The target is a bacterial GAF domain-containing protein.

Target sequence: MNYNSLNDQLNALLNTDDFLVNSAQFCAFVFDEIKELNWAGFYFYRDELLQLGSFQGKPACNPIAMGKGVCGTAAESRKSILVEDVHQFPGHIACDAASNSELVIPLIKQGKLIGIFDMDSPKLSRFTTEDKEGMEKICQSYLDKTKFLYF

Starting minibinder sequence: GLSAEEQLDRIEHPLMFEYIDFSEIARESKSEEEREAARAELDELRARLKQVFYLQEVVAEEKRNQ

The predicted pose of the binder on its target:
């Protein structure tokens, strides 16, 4: 996967600073360009919880408590989490039994936790360190282009 | 002042942070010795977290029955 090229394409796609537009476009873009995903979406940090935002895939859990599951742990720790097998992750929250691997990127702008971006795959070990680093860059471009008036 | 739930979260969270750190080492370290040591730490952390999760469920069940 060429994440520099994907990042250039995303920056061209996001031609506004609107939160709703950009989050919807981001999810569709990622779900279309990164293969073997069964879910991709945002949870935004609001009211001390992770609240479901835009996504592609089947209906998901909401809300997610800080520190709980892969998403909650990524938000609390402010670190990206790459899970090769969700069934081995302590405290995993199984919203969709079809998901076997997961990559979660925390969204931090100017020191403030905005939320997380979560990607699931039905394949084990779908995500690599290159995917994690590439998605960190792509998520940063989304953050740079988007105005968060409600956070 | 902390509830039992809050006390258990304060035990769980640092263990989960260690789990994430060692998981990265086990996957990404170029040293087999470091990867092996990290896997041993993950086994220990899973056992400790299993105990914490059990206690969290006990507390949650007690609240549902009140």
């Amino acid at each position: 996967m060429n994440y520099n090229s994907l990042n250039d394409q995303l920056n061209a796609l996001l031609n506004t600073d609107d939160f709703l537009v950009n989050s919807a476009q981001f999810c569709a873009f990622v779900f279309d360009e990164i293969k073997e995903l069964n879910w991709a979406g945002f949870y935004f940090y609001r009211d001390e919880l992770l609240q479901l935002g835009s996504f592609q895939g089947k209906p998901a859990c909401n809300p997610i408590a800080m520190g709980k599951g892969v998403c909650g742990t990524a938000a609390e720790s402010r670190k990206s989490i790459l899970v090769e097998d969700v069934h081995q992750f302590p405290g995993h929250i199984a919203c969709d039994a079809a998901s076997n691997s997961e990559l979660v990127i925390p969204l931090i702008k100017q020191g403030k936790l905005i939320g997380i971006f979560d990607m699931d795959s039905p394949k084990l070990s779908r995500f690599t360190t290159e995917d994690k680093e590439g998605m960190e860059k792509i998520c940063q471009s989304y953050l740079d282009k988007t105005k968060f008036l409600y956070f | 002042g902390l509830s039992a739930e809050e006390q258990l979260d304060r035990i769980e969270h640092p263990l989960m942070f260690e789990y994430i750190d060692f998981s990265e080492i086990a996957r990404e370290s170029k040293s087999e010795e470091e990867r092996e040591a990290a896997r041993a730490e993950l086994d220990e952390l899973r056992a400790r977290l299993k105990q914490v999760f059990y206690l969290q469920e006990v507390v949650a069940e007690e609240k549902r029955n009140q």

All structures and binding effects described here are computed predictions, and none has been measured.

## Trial 1: Y19R

Y19R is computed to be strongly unfavorable. In the binder's first helix, Y19 rests against the target's F89 and P90 and hydrogen bonds to the backbone of Q88. The arginine variant cannot be placed reliably, so its contacts are unknown, but a flexible, charged side chain is probably a poor cover for this nonpolar loop surface.

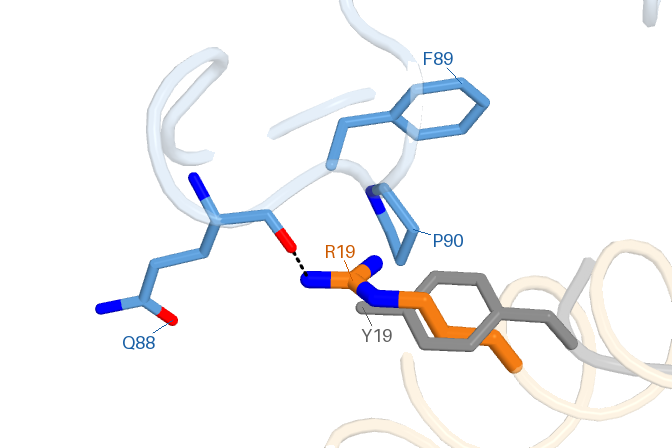
Y19R near Q88, F89 and P90, with the old side chain in gray, the new one in orange and the target's residues in blue. Only one of the repeated predictions is pictured each time, with dashes for its possible hydrogen bonds; the text goes by what most predictions agree on, which may be fewer bonds.

## Trial 2: D9E/R27K

Together, D9E/R27K are computed to be unfavorable. In the first helix, D9 grazes the target's K68, while R27 lies against L82 and E84 and hydrogen bonds to the L82 backbone. Both substitutions preserve charge, yet the modelled complex is too uncertain to show new contacts, and neither can be blamed alone. The starting sequence remains the working design.

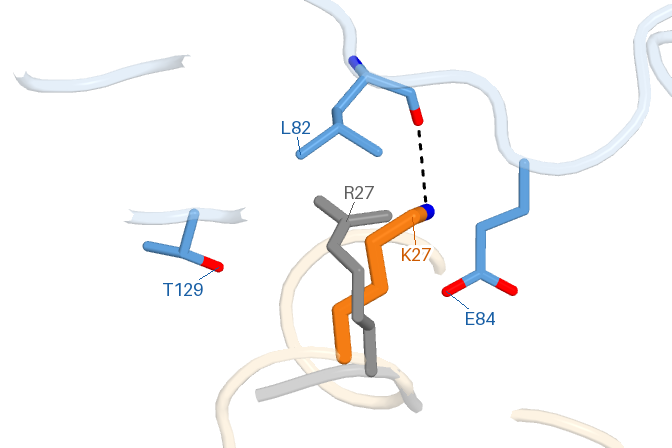
R27K with the target's L82, E84 and T129.

## Trial 3: I20V

The first-helix substitution I20V is computed to be favorable and is carried forward. Isoleucine touches the target's T73 and I81, whereas valine, one carbon smaller, keeps only I81. The binder's R27 also loses contact with E84. Lost contacts do not explain a gain, though the smaller side chain may let the helix settle more comfortably.

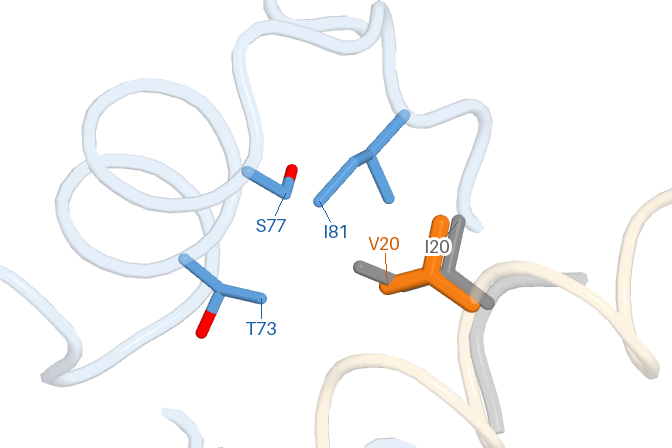
I20V beside the target's T73, S77 and I81.

## Trial 4: F22N

F22N is computed to be roughly neutral and is not kept. Neither side chain makes lasting contact with the target, which may explain why this first-helix position tolerates so different a residue. The binder's H13 picks up a contact with the target's E76, without evident benefit.

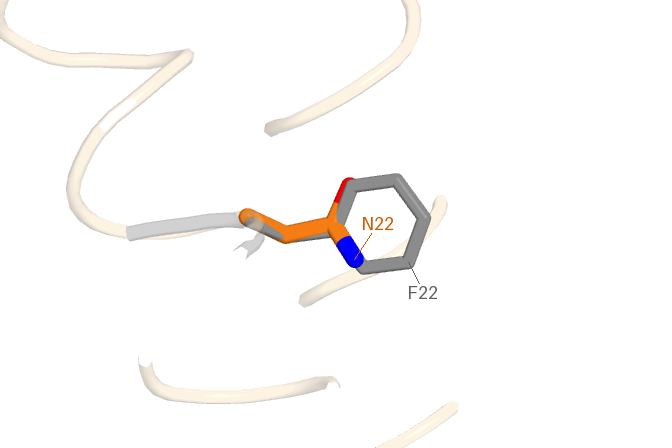
F22N, with no target residue close enough to be drawn.

## Trial 5: F53Q

In the second helix, F53Q is computed to be favorable, and it joins the working design. Phenylalanine lies across the target's P90 and G91, and glutamine retains the P90 contact. In later models of designs carrying it, its amide also hydrogen bonds to the G91 backbone. This loop edge may therefore suit a side chain that combines packing with polar bonding.

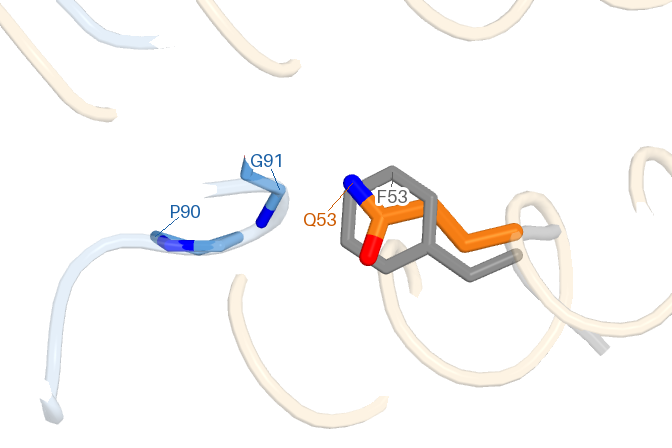
F53Q next to the target's P90 and G91.

## Trial 6: H13R

H13R is computed to be favorable and is retained. In the current model, this first-helix histidine touches the target's G67. Arginine instead lies along E76 and forms a salt bridge with it. Its length and dependable positive charge suit that acidic residue, which probably accounts for the gain.

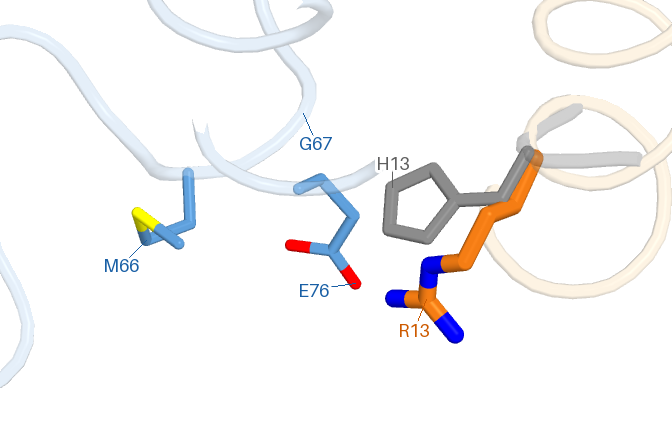
H13R with the target's M66, G67 and E76.

## Trial 7: R27H

For R27H, the computed effect is about neutral, so arginine stays. R27 hydrogen bonds to the target's L82 backbone but puts a positive charge near K132. Histidine avoids that pairing, still touches L82, and both contacts and hydrogen bonds to E84, while the binder's V20 gains a contact with K79.

However, the L82 backbone bond disappears, as do the bonds from the binder's Y19 to Q88 and from its E28 to T129. The gains and losses appear to cancel.

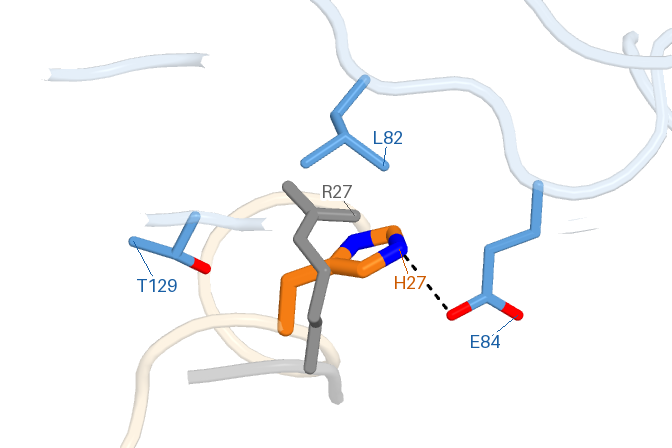
R27H among the target's L82, E84 and T129.

## Trial 8: E28D/Q56H

The pair E28D/Q56H is computed to be unfavorable and is dropped. In the first helix, E28 touches and hydrogen bonds to the target's T129 and forms a salt bridge with K132. The shorter aspartate holds on to T129 but loses K132. In the second helix, histidine gains a hydrogen bond to the target's K68, which Q56 only brushes. The missing salt bridge is a plausible cost, but either substitution could be responsible.

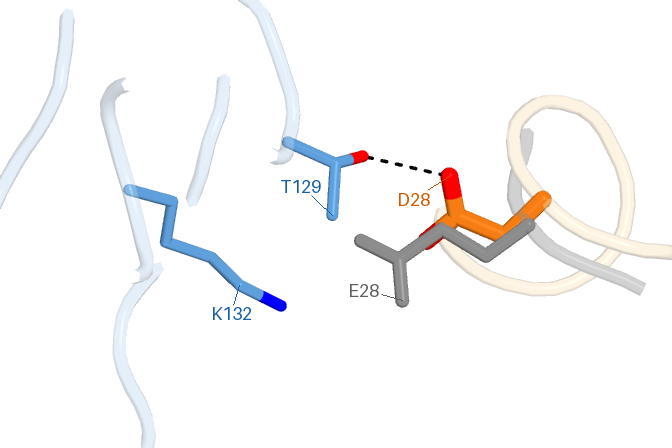
E28D with the target's T129 and K132.

## Trial 9: Q56W

Q56W is computed to be strongly unfavorable, and the working design is unchanged. Tryptophan makes no more than the glancing contact that glutamine has with the target's K68. About a helical turn away, the binder's Q53 loses its contact with P90 and its hydrogen bond to the G91 backbone. The bulky ring may disturb how the second helix meets that loop.

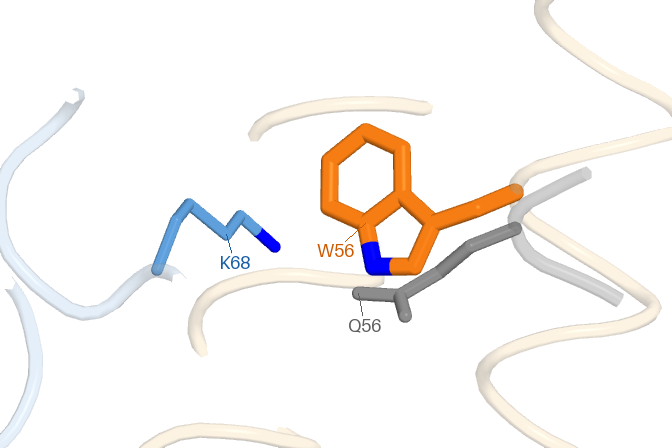
Q56W near the target's K68.

## Trial 10: Q53P

With Q53P, the computed effect is strongly unfavorable, so glutamine remains. Q53 touches the target's P90 and bonds to the G91 backbone, whereas proline makes no lasting contact. Proline also lacks the backbone NH needed for helical hydrogen bonding and may distort the second helix. A new contact between the binder's M16 and P90 does not make up the difference.

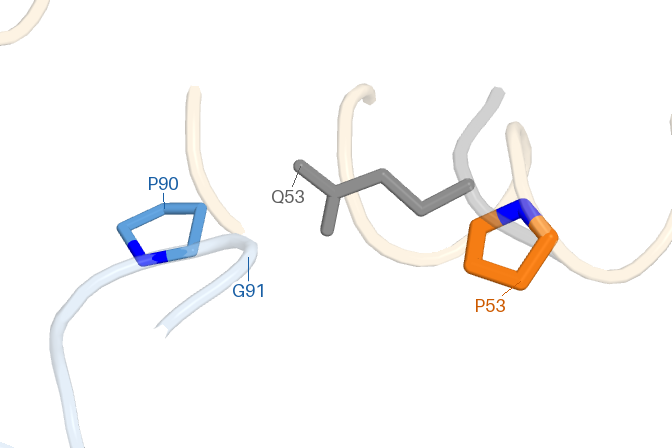
Q53P beside the target's P90 and G91.

## Trial 11: Y19F/L49I

Y19F/L49I is computed to be favorable, and both substitutions enter the working design. Without the tyrosine hydroxyl, position 19 gives up its hydrogen bond to the target's Q88, but the ring stays against F89 and P90. In the second helix, isoleucine touches P90 just as leucine does.

Nearby, the binder's M16 gains contact with P90, and Q53 gains a hydrogen bond to that residue's backbone. A closer fit around the proline is a likely explanation, although neither substitution can be credited alone.

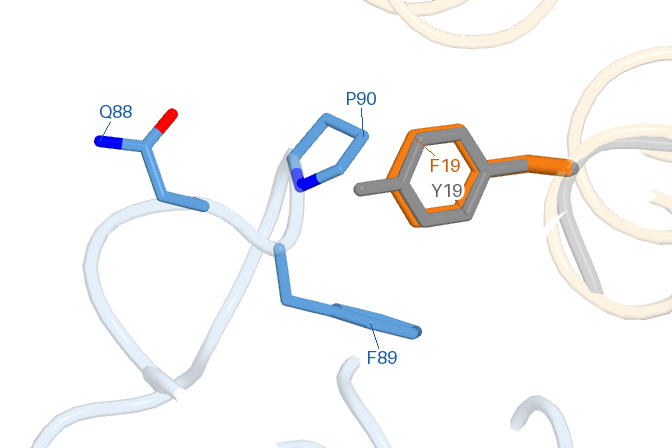
Y19F with the target's Q88, F89 and P90.

## Trial 12: Q51K

Q51K is computed to be unfavorable and is not adopted. Neither glutamine nor lysine at this second-helix position has a persistent target contact, so the contacts do not explain the result.

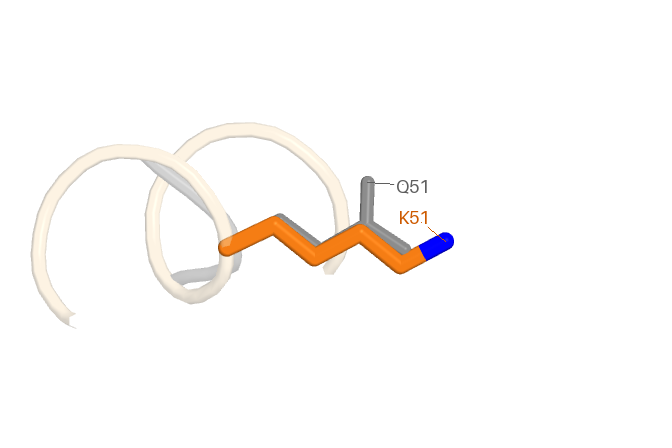
Q51K, with no target residue near enough to be shown.

## Trial 13: F19M/E24K

In combination, F19M/E24K are computed to be strongly unfavorable, and both are discarded. Methionine still touches the target's F89 and P90, but it lacks a rigid, flat ring, and the binder's M16 loses P90. E24, also in the first helix, forms salt bridges with the target's K79 and K132. Lysine removes these and places a positive charge beside K132.

The binder's R27 gains a salt bridge with E84, evidently too little to compensate. Charge reversal is a likely contributor, though the loss of the ring may matter too.

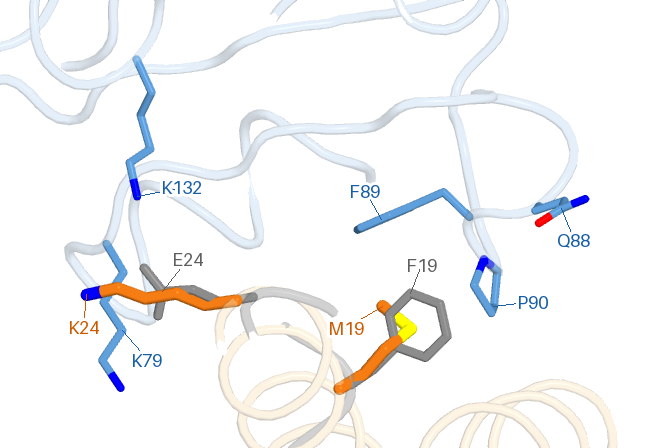
F19M/E24K with the target's K79, Q88, F89, P90 and K132.

## Trial 14: K50L

K50L makes little computed difference, so lysine is kept. This second-helix lysine only skims the target's P90, while leucine makes fuller contact. The binder's M16, F19, I49 and Q53 already surround that proline, so further nonpolar contact may have little to add.

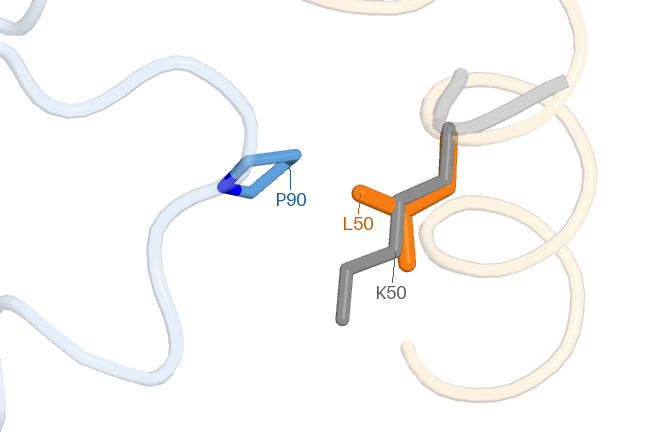
K50L next to the target's P90.

## Trial 15: Q56R

Q56R is computed to be strongly unfavorable, and glutamine stays in place. Where Q56 merely grazes the target's K68, arginine brings a like charge close to it. The binder's Q53 also loses its contact and backbone hydrogen bond with P90. Repulsion may contribute, but uncharged tryptophan dislodges Q53 as well, which suggests that larger side chains here upset the fit of the second helix.

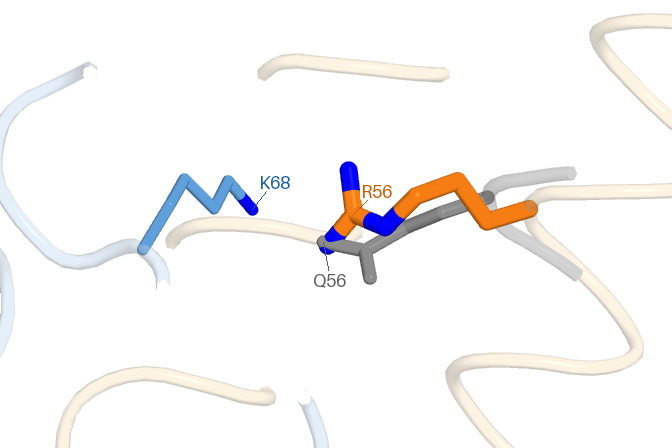
Q56R near the target's K68.

## Trial 16: Q53F

Restoring the starting residue with Q53F is computed to be unfavorable, so the working design keeps Q53. Phenylalanine touches the target's P90 and G91 but cannot make glutamine's hydrogen bonds to their backbone. The binder's M16 also loses contact with T73. This agrees with trial 5 and supports the inference that polar bonding is worth more here than a larger nonpolar surface.

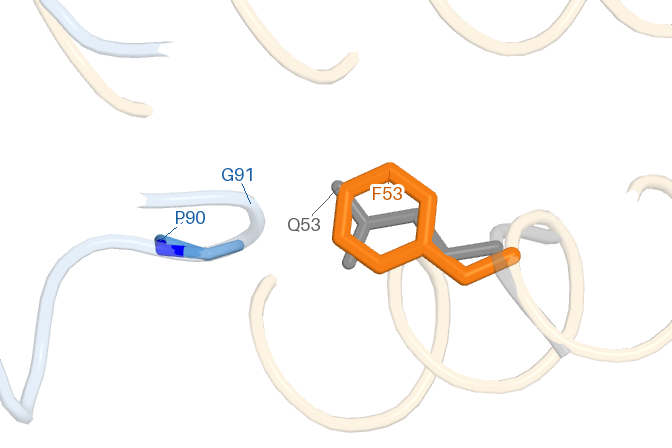
Q53F with the target's P90 and G91.

## Trial 17: P14A/I49L

P14A/I49L is computed to be unfavorable and is not carried forward. Position 14, in the first helix, has no lasting target contact as proline or alanine. Leucine at 49 still touches the target's P90, but the binder's M16 loses that residue and Q53 loses its bond to the P90 backbone.

These same interactions appear when isoleucine arrives in trial 11, hinting that its branched shape helps arrange its neighbors. Both trials involve a second substitution, however, so this remains an inference.

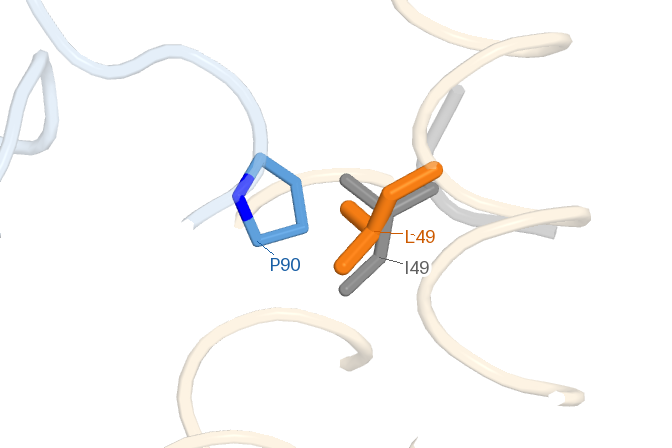
I49L beside the target's P90.

## The resulting design

The best design overall is the one from trial 11, carrying H13R/Y19F/I20V/L49I/F53Q. It is computed to be far more favorable than the starting binder, and its interface is predicted with confidence.

Final minibinder sequence: GLSAEEQLDRIERPLMFEFVDFSEIARESKSEEEREAARAELDELRARIKQVQYLQEVVAEEKRNQ

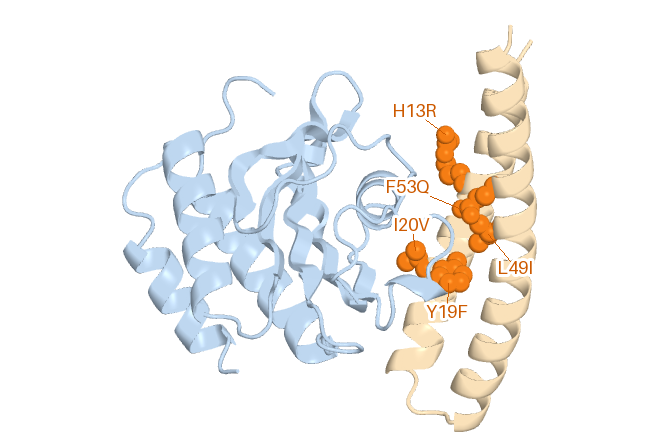
The whole final complex, with the target in pale blue, the binder in pale orange and the side chains that differ from the start as orange spheres.

## What this target wants from a binder

The predictions favor a nonpolar center on the first helix. The binder's M16 covers the target's T73, F89 and P90, an aromatic ring at 19 lies on F89 and P90, and F17 rests on E76 and S77. At 20, valine suits the site by I81 better than isoleucine.

Around this center, they favor complementary charges. The binder's R13 pairs with E76, D9 and E12 with K68, D21 and E24 with K79, and E24 and E28 with K132. Position 27, against L82, accepts arginine or histidine. Several of these residues, including M16, F17, E12 and D21, are never varied, so their roles rest on modelled contacts alone.

On the second helix, the models favor close packing and backbone hydrogen bonds at the target's Q88 to G91 loop. The binder's I49 touches P90, R46 touches P90 and bonds to Q88, and a glutamine at 53 bonds to P90 and G91.

The predictions argue against arginine at 19, proline or phenylalanine at 53, tryptophan or arginine at 56, and lysine at 51. Less certainly, since these substitutions come in pairs, they discourage reversing the charge at 24 or shortening the acid at 28.